# Nanobody design against a Collimonas receiver domain

The target is a response regulator receiver domain-containing protein from Collimonas.

Target sequence: MNTIAELSILIVEDHPLQQKLLAEQLHRWGCHSVVVANDGVEAIEVMARLPVDVVFCDINMPNMNGSRFAVRQAELARNAGQALPMLVWMSSDERKVLDLHIMLAREAGFPHVCAYSKPPTASTVLQILRNVLLFKEGRVV

Starting nanobody, numbered sequentially along the chain: QVQLQESGGGLVQPGGSLRLSCAASGSITSFLDMGWYRQPPGKQREWVATIFREGVTNYADSVKGRFAISRDNAKNTVYLQMNDLKPEDTAVYYCNAIKGGEDSWGQGTQVTVSS

Computed backbone of the complex, before any changes:
Amino acid sequence: MNTIAELSILIVEDHPLQQKLLAEQLHRWGCHSVVVANDGVEAIEVMARLPVDVVFCDINMPNMNGSRFAVRQAELARNAGQALPMLVWMSSDERKVLDLHIMLAREAGFPHVCAYSKPPTASTVLQILRNVLLFKEGRVV
Amino acid sequence: QVQLQESGGGLVQPGGSLRLSCAASGSITSFLDMGWYRQPPGKQREWVATIFREGVTNYADSVKGRFAISRDNAKNTVYLQMNDLKPEDTAVYYCNAIKGGEDSWGQGTQVTVSS
């Protein structure tokens, strides 16, 4: 996939308003394939049936927190021989907490992880999408 | 637990078409996804197609370009349009829905493509 419009995107977020706001920003940048999961369990089910280029994930989720989702998904991808997407943490937490979650997801096997404060600005979302394209082209972001 | 009922199976010649329907007893917009699986004679059940509640679709490689999944939210129904049918498409076709980590399955409908 070589354009923003062709990216396959998963949003993992339990708050309906937050889901809608991010999905609308993605659609305004031209993304067509946007799926929403309400928690880590749903996210795993989506990724089993849909190749995903980037996951926007809330760290603090009911049922399965972000770090447990990342560990479990990395195990499943390894066992199935599937590539992992870029992972974007979204949180209101302090940078030190975000950095810890970045480190944990990378240790679990995600090749590219970043974090941004909720809610991300429209320009931040665009920058993330451009980084996803670079990642897919084999360039480090 | 949601009830799912498939219909539209039957006997068809190679190259022919069928449209399967799956009616749900509740609102299909509340599911994570709905989809179709099939079990060929003497084989394990295999995934065919999925439609997510946002309308995004995905297909098994063996059916891409020939099958199309769609839905009608007002009728709480998911469809599988099967074109250019081949003998290897012969199977019992099952509708599936996922909500909250829970699978719901229909009873299945037989599709037979005669050689």
């Amino acid at each position: 996939m070589n354009t923003i419009a062709e990216l396959s995107i998963l949003i993992v977020e339990d708050h309906p308003l937050q889901q809608k706001l991010l999905a609308e920003q993605l659609h305004r940048w031209g993304c067509h394939s946007v799926v929403v999961a309400n928690d880590g369990v749903e996210a795993i089910e989506v990724m089993a049936r849909l190749p995903v280029d980037v996951v926007f994930c809330d760290i603090n989720m009911p049922n399965m927190n972000g770090s447990r989702f990342a560990v479990r998904q990395a195990e499943l991808a390894r066992n199935a021989g599937q590539a992992l997407p870029m992972l974007v943490w979204m949180s209101s937490d302090e940078r030190k907490v975000l950095d810890l979650h970045i480190m944990l997801a990378r240790e679990a096997g995600f090749p590219h992880v970043c974090a941004y404060s909720k809610p991300p600005t429209a320009s931040t979302v665009l920058q993330i999408l451009r980084n996803v394209l670079l990642f897919k082209e084999g360039r480090v972001v | 637990q949601v009830q799912l009922q498939e219909s539209g199976g039957g006997l068809v010649q190679p190259g022919g078409s069928l449209r399967l329907s799956c009616a749900a007893s509740g609102s299909i917009t509340s599911f994570l996804d709905m989809g179709w699986y099939r079990q060929p004679p003497g084989k394990q059940r295999e995934w065919v197609a999925t439609i997510f509640r946002e309308g995004v679709t995905n297909y098994a490689d063996s059916v891409k370009g020939r099958f199309a999944i769609s839905r009608d939210n007002a009728k709480n129904t998911v469809y599988l349009q099967m074109n250019d049918l081949k003998p290897e498409d012969t199977a019992v076709y099952y509708c599936n829905a996922i909500k909250g980590g829970e699978d719901s399955w229909g009873q299945g409908t037989q599709v037979t493509v005669s050689s």

Every structure and every effect on binding described here is predicted by computation, not measured.

## CDR1 and CDR2 at the target's helix and strand

What does D33Y do in the binder's CDR1?

Result: The variant ranks higher and becomes the parent sequence. Asp33 only grazes the target's helix residue Arg49, whereas Tyr33 lies against it and forms a hydrogen bond. A ring probably suits arginine's long, flat-ended side chain, outweighing the packing lost between binder Glu54 and target Val36.

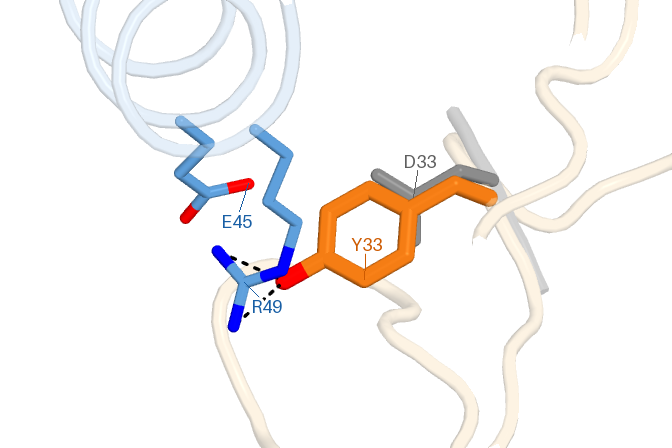
D33Y beside target Glu45 and Arg49, with the old side chain gray, the new one orange and target residues blue. In every panel, a dashed line is a polar contact in that particular model; the description keeps to bonds found in a majority of the models.

How does F52R + E54I fare in CDR2?

Result: Predicted binding is far weaker, and no reliable pose emerges. In the parent sequence, Phe52 nestles among target Val35, Val46, Arg49 and Leu50, while Glu54 hydrogen-bonds to the backbone of target Val36. Arginine would bring positive charge into a greasy patch beside another arginine, and isoleucine's side chain cannot hydrogen-bond. Either could be responsible.

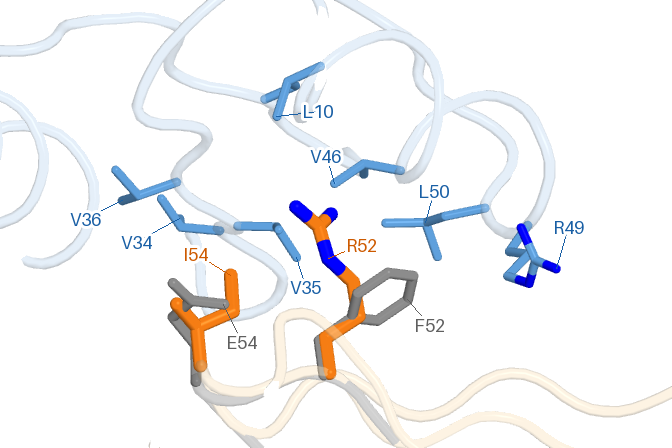
F52R + E54I laid onto the earlier pose, near target Val35, Val36, Val46, Arg49 and Leu50.

What follows from Y33E + E54K, spanning CDR1 and CDR2?

Result: This pair ranks far lower, with its placement uncertain. It removes the ring that rests on target Arg49 and reverses the binder's charge beside target Val35 and Val36. Glutamate could in principle pair with Arg49, but any such attraction appears insufficient here.

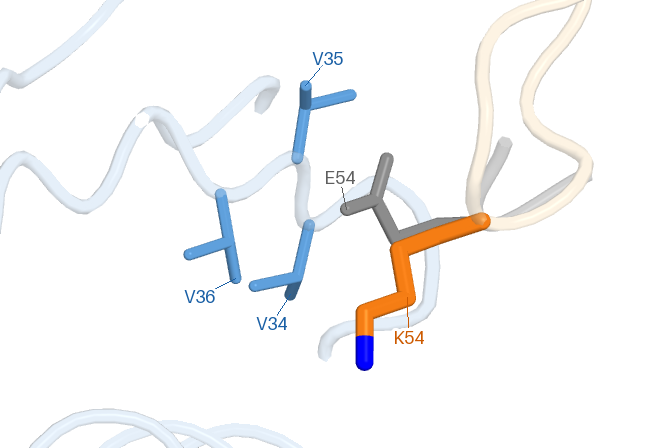
E54K laid onto the earlier pose, beside target Val34, Val35 and Val36.

What happens with L32Q alone in CDR1?

Result: Predicted binding becomes much weaker, with no dependable pose. Binder Leu32 sits against Glu42, Glu45 and Val46 on the target's helix. Although glutamine is similar in size, its polar amide probably matches the valine and the glutamates' carbon stems poorly.

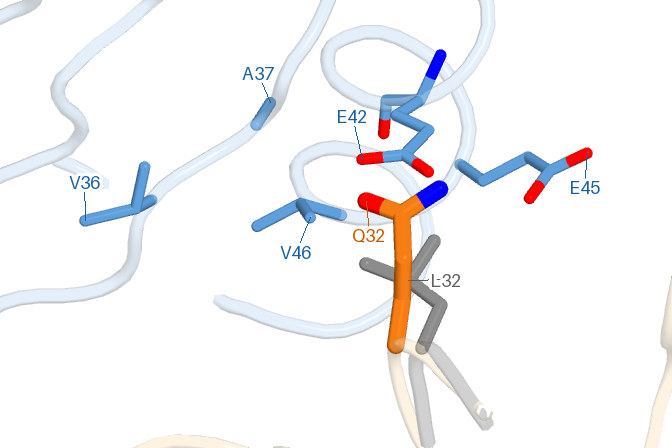
L32Q laid onto the earlier pose, near target Glu42, Glu45 and Val46.

How do the adjacent CDR2 replacements R53N + E54W compare with the parent sequence?

Result: They rank far worse, and the complex is left poorly defined. Binder Arg53 and Glu54 both hydrogen-bond to the backbone of target Val36, and Arg53 also forms a salt bridge with target Glu42. Short, neutral asparagine cannot keep that bridge, and tryptophan may crowd the strand, but their effects cannot be separated.

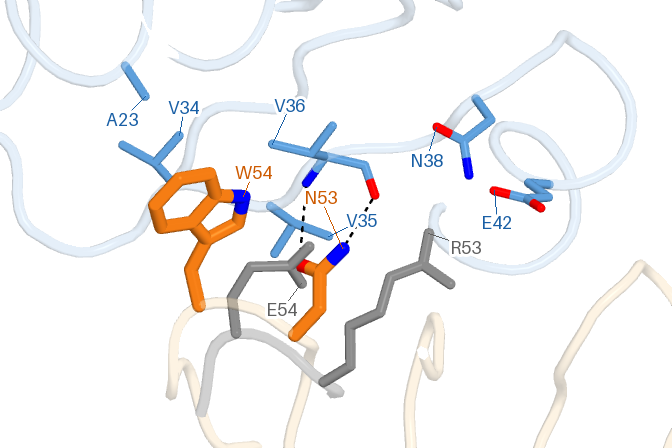
R53N + E54W near target Val35, Val36, Asn38 and Glu42.

## The base of CDR3, with CDR1 and CDR2

What does L32Y + I98K do across CDR1 and CDR3?

Result: The variant ranks much lower. Ile98 has no lasting target contact, and Lys98 gains a salt bridge with target Glu45. However, Tyr32 rests only on target Glu42, giving up leucine's contacts with Glu45 and Val46, and binder Arg53 loses its hydrogen bond to the target's Val36 backbone. The new charge pair apparently cannot offset a poorer fit.

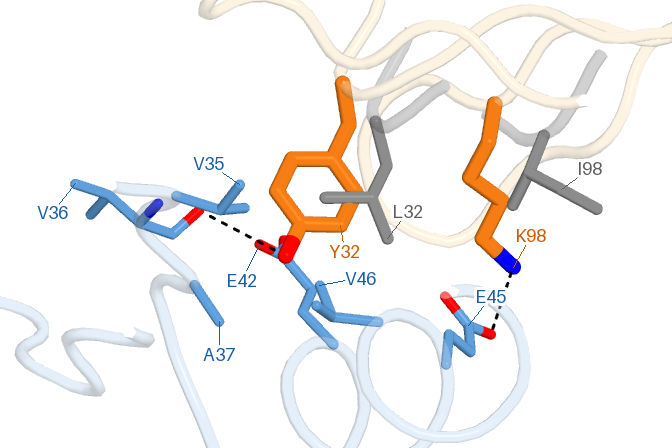
L32Y + I98K near target Val36, Glu42, Glu45 and Val46.

What about L32Y + Y33G, both in CDR1?

Result: Binding is predicted to be far weaker, without a trustworthy pose. The binder gives up both its leucine against the target's helix and its ring against target Arg49. Glycine has no side chain to offer, and a tyrosine one position earlier seems to be no substitute.

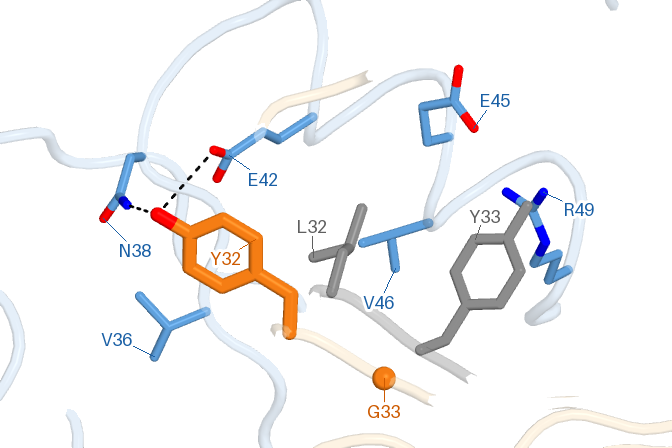
L32Y + Y33G near target Glu42, Glu45, Val46 and Arg49.

Where does F52Q + I98K, in CDR2 and CDR3, rank?

Result: It ranks far below the parent sequence and cannot be placed with confidence. Glutamine replaces the ring covering target Val35, Val46, Arg49 and Leu50. Lost hydrophobic packing is a plausible cause, although the binder's new Lys98 may contribute.

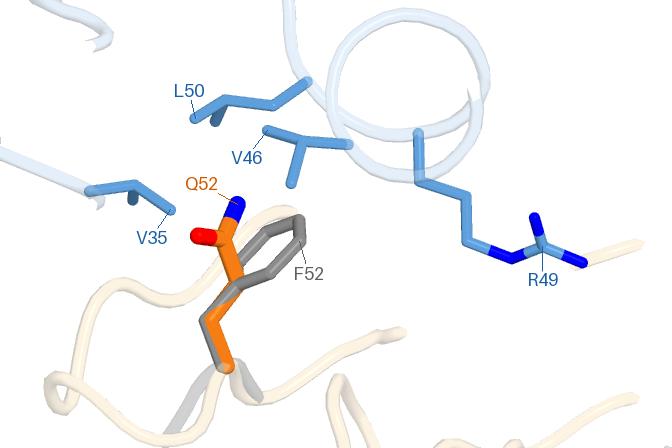
F52Q laid onto the earlier pose, among target Val35, Val46, Arg49 and Leu50.

What comes of introducing lysines through Y33K + I98K?

Result: Predicted binding is much weaker, and the pose is unresolved. Lys33 would put a positive charge where tyrosine packs against and hydrogen-bonds to target Arg49, so repulsion is possible. The share due to binder Lys98, replacing an isoleucine with no stable target contact, is unknown.

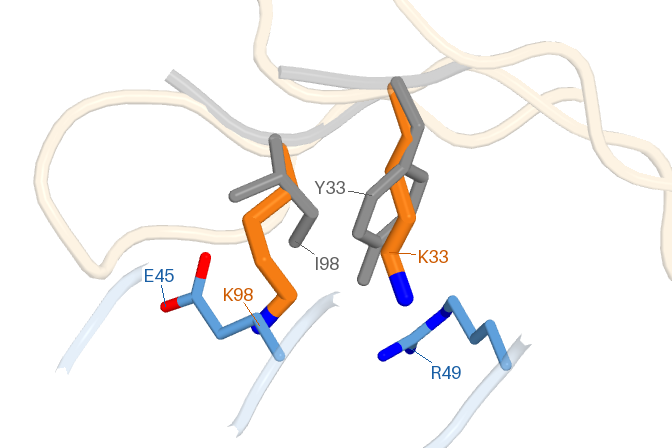
Y33K + I98K laid onto the earlier pose, near target Glu45 and Arg49.

How does I98G + K99R fare in CDR3?

Result: The pair ranks far higher, and both replacements join the parent sequence. Position 98 still makes no lasting target contact, and Arg99 only brushes target Glu42, where Lys99 had no regular partner. Elsewhere, binder Asp103 gains a salt bridge with target Arg49. Direct contacts at the replaced positions hardly explain so large a gain; the loop may be settling differently.

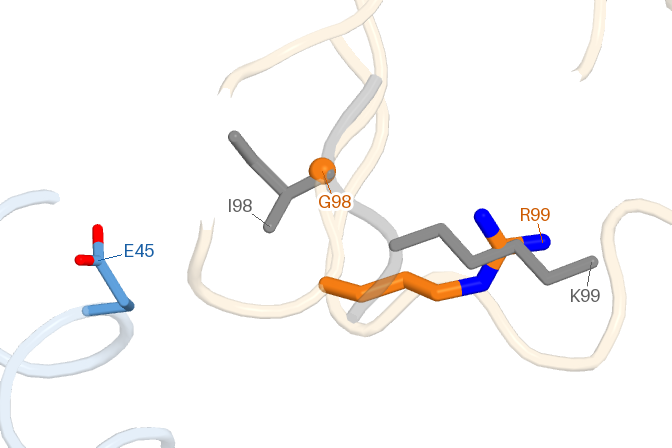
I98G + K99R near target Glu45.

## Around the target's Val36, Glu45 and Arg49

What does Y33E + E54K do in this parent sequence?

Result: Again it ranks far worse, with no reliable placement. The replacements remove Tyr33 from target Arg49 and alter Glu54, which here touches target Val35 and Val36 and bonds to the latter's backbone. The changed CDR3 evidently does not compensate.

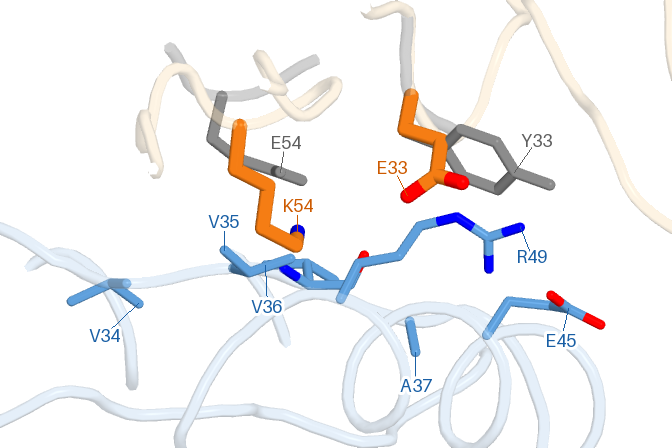
Y33E + E54K laid onto the earlier pose, near target Val35, Val36, Glu45 and Arg49.

What is the effect of G100E in CDR3?

Result: The variant ranks lower. Gly100 lightly touches target Val41 and Glu45, whereas Glu100 keeps no consistent contact. An added side chain, especially a negative one, may keep this part of the loop away from the acidic helix.

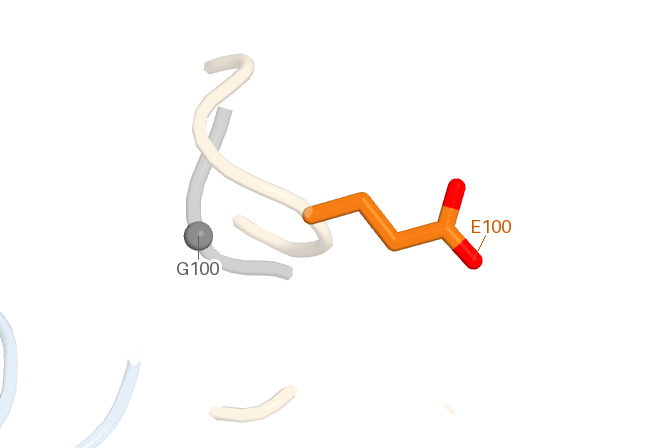
G100E with the old binder laid onto the new pose and no target residue close enough to be drawn.

What happens with Y33W + R53Y, in CDR1 and CDR2?

Result: Predicted binding is stronger, and this becomes the parent sequence. Trp33 still lies against target Arg49 but hydrogen-bonds to target Glu45 instead. Tyr53 has no stable contact, so arginine's links to target Val36 and Glu42 disappear, as does binder Asp103's bridge to Arg49.

Meanwhile, binder Arg99 now packs against target Glu42, and the backbones of binder Gly100 and Gly101 hydrogen-bond to target Glu45. The closer fit around the helix seems to outweigh the losses, though neither replacement can be credited alone.

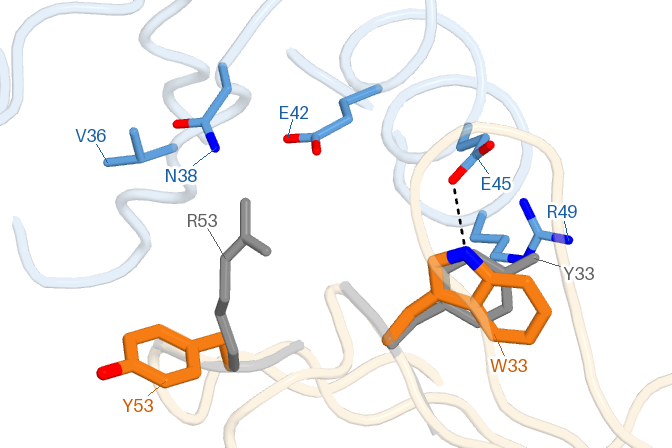
Y33W + R53Y near target Val36, Glu42, Glu45 and Arg49.

How does W33Q alone compare?

Result: It ranks far lower, and its position on the target is uncertain. Glutamine could in principle donate a hydrogen bond to target Glu45, as tryptophan does, but it has no broad ring to lay against target Arg49. This suggests that aromatic surface matters at binder position 33.

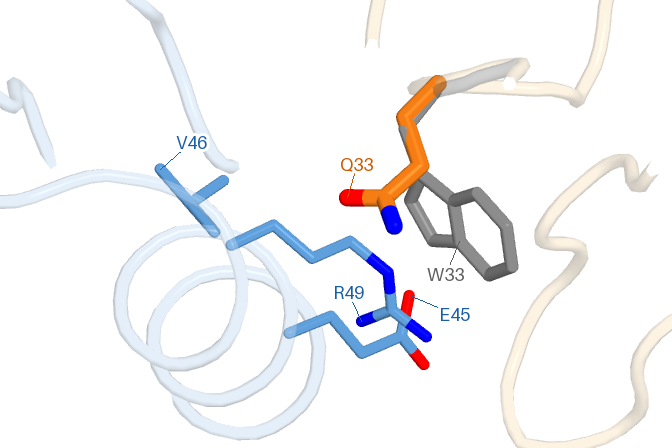
W33Q laid onto the earlier pose, beside target Glu45, Val46 and Arg49.

## CDR3 at the acidic helix face, and CDR2 alongside

What does E54D + R99W do across CDR2 and CDR3?

Result: Predicted binding is far weaker, with no clear pose. Aspartate keeps the charge of binder Glu54 but may be too short to reach the target's Val36 backbone. Tryptophan cannot reproduce the salt bridge that binder Arg99 now makes with target Glu42. Either loss could matter.

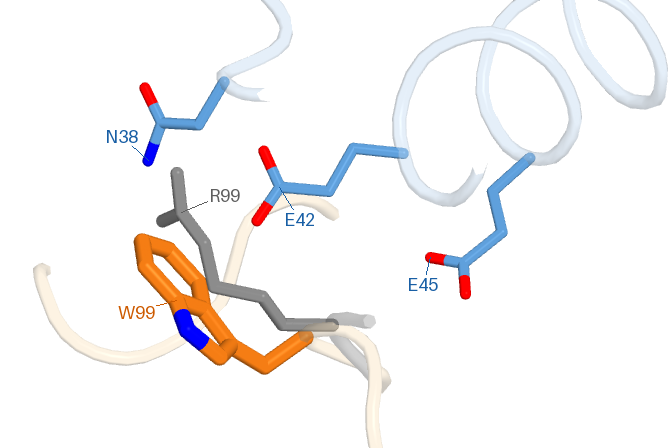
R99W laid onto the earlier pose, near target Asn38, Glu42 and Glu45.

Where does V56L + G100Y, in the same loops, rank?

Result: The combination ranks much worse and yields no dependable complex. Binder Val56 fits against target Ser33, Val35 and Leu50, while the backbone of Gly100 bonds to target Glu45. Both replacements add bulk at close contacts, so crowding at either is plausible.

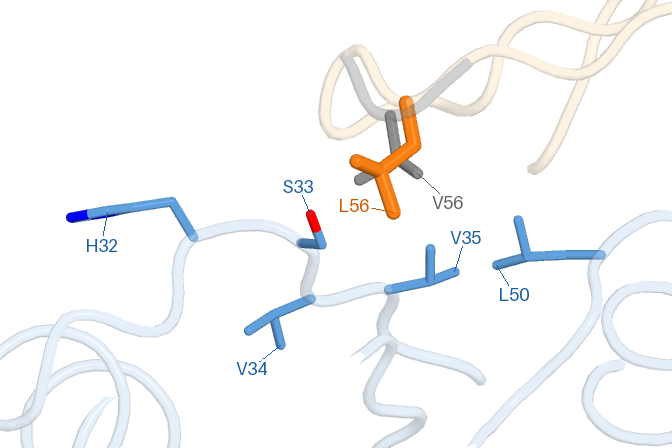
V56L near target Ser33, Val35 and Leu50.

What about G100L on its own?

Result: Binding is predicted to be much weaker, and the pose is in doubt. Leucine may obstruct the backbone's approach to target Glu45 or disfavor a bend that glycine allows. Together with G100E, this suggests that binder position 100 tolerates side chains poorly, whether charged or hydrophobic.

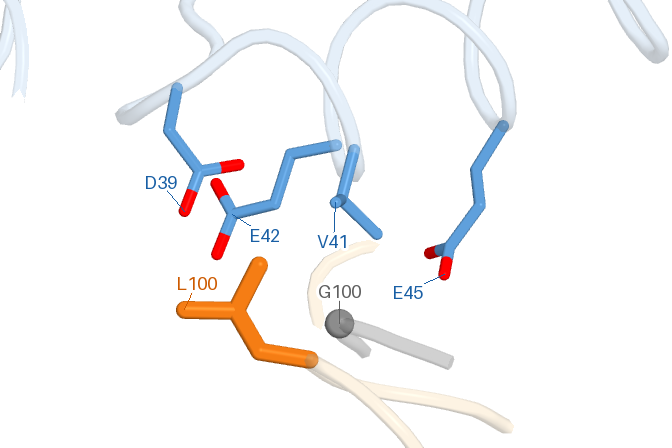
G100L laid onto the earlier pose, near target Val41, Glu42 and Glu45.

How does T57L + R99Y fare in CDR2 and CDR3?

Result: This variant ranks far lower, with no convincing placement. Binder Thr57 only skims target Leu50, whereas Arg99 both packs against target Glu42 and pairs with its charge. Losing that pairing to neutral tyrosine is a likely cause, but an effect of Leu57 cannot be excluded.

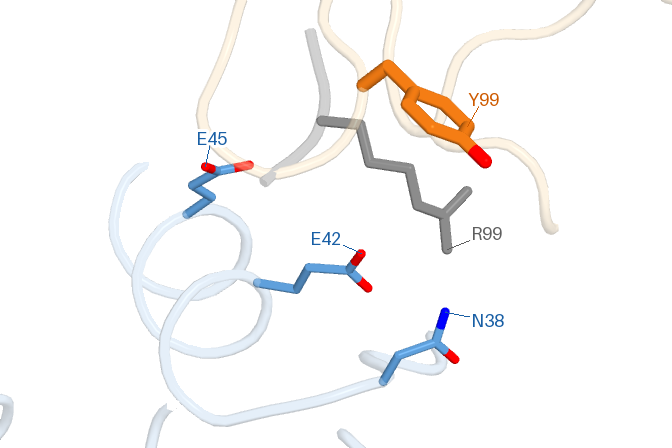
R99Y laid onto the earlier pose, near target Asn38, Glu42 and Glu45.

## The whole interface

The best design carries D33W + R53Y + I98G + K99R. It ranks far higher than the starting nanobody, and its interface is predicted with confidence.

Final sequence: QVQLQESGGGLVQPGGSLRLSCAASGSITSFLWMGWYRQPPGKQREWVATIFYEGVTNYADSVKGRFAISRDNAKNTVYLQMNDLKPEDTAVYYCNAGRGGEDSWGQGTQVTVSS

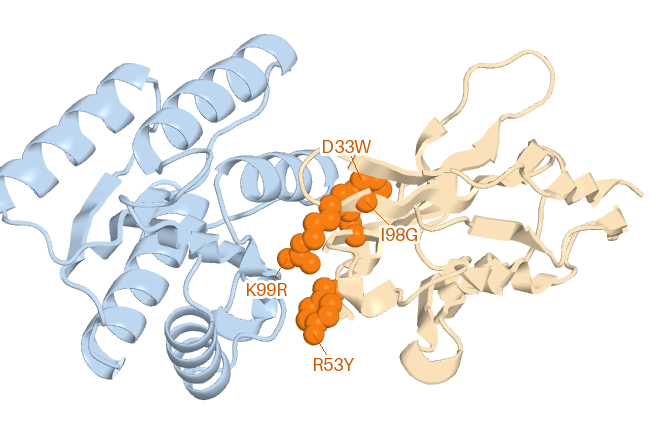
The final complex, with the target pale blue, the binder pale orange and side chains that differ from the start as orange spheres.

The predictions favor a binder that covers the target's hydrophobic patch at Val35, Val46 and Leu50 with nonpolar side chains, here Leu32, Phe52 and Val56. At binder position 33 they favor an aromatic ring that lies on target Arg49 and can also hydrogen-bond. Binder Thr50 adds packing against Arg49, while the polar Glu54 and Asn58 bond to the target's backbone at Val36 and Arg49, respectively.

In CDR3, the favored arrangement combines Gly98 with a positive Arg99 facing target Glu42, and keeps Gly100 and Gly101, whose backbones reach target Glu45.

Single replacements argue against glutamine at binder positions 32 and 33, and against adding a large or acidic side chain at 100. Paired replacements suggest, less directly, avoiding polar residues at 52, tyrosine at 32, lysine at 98, aromatics at 99 and changes to Glu54.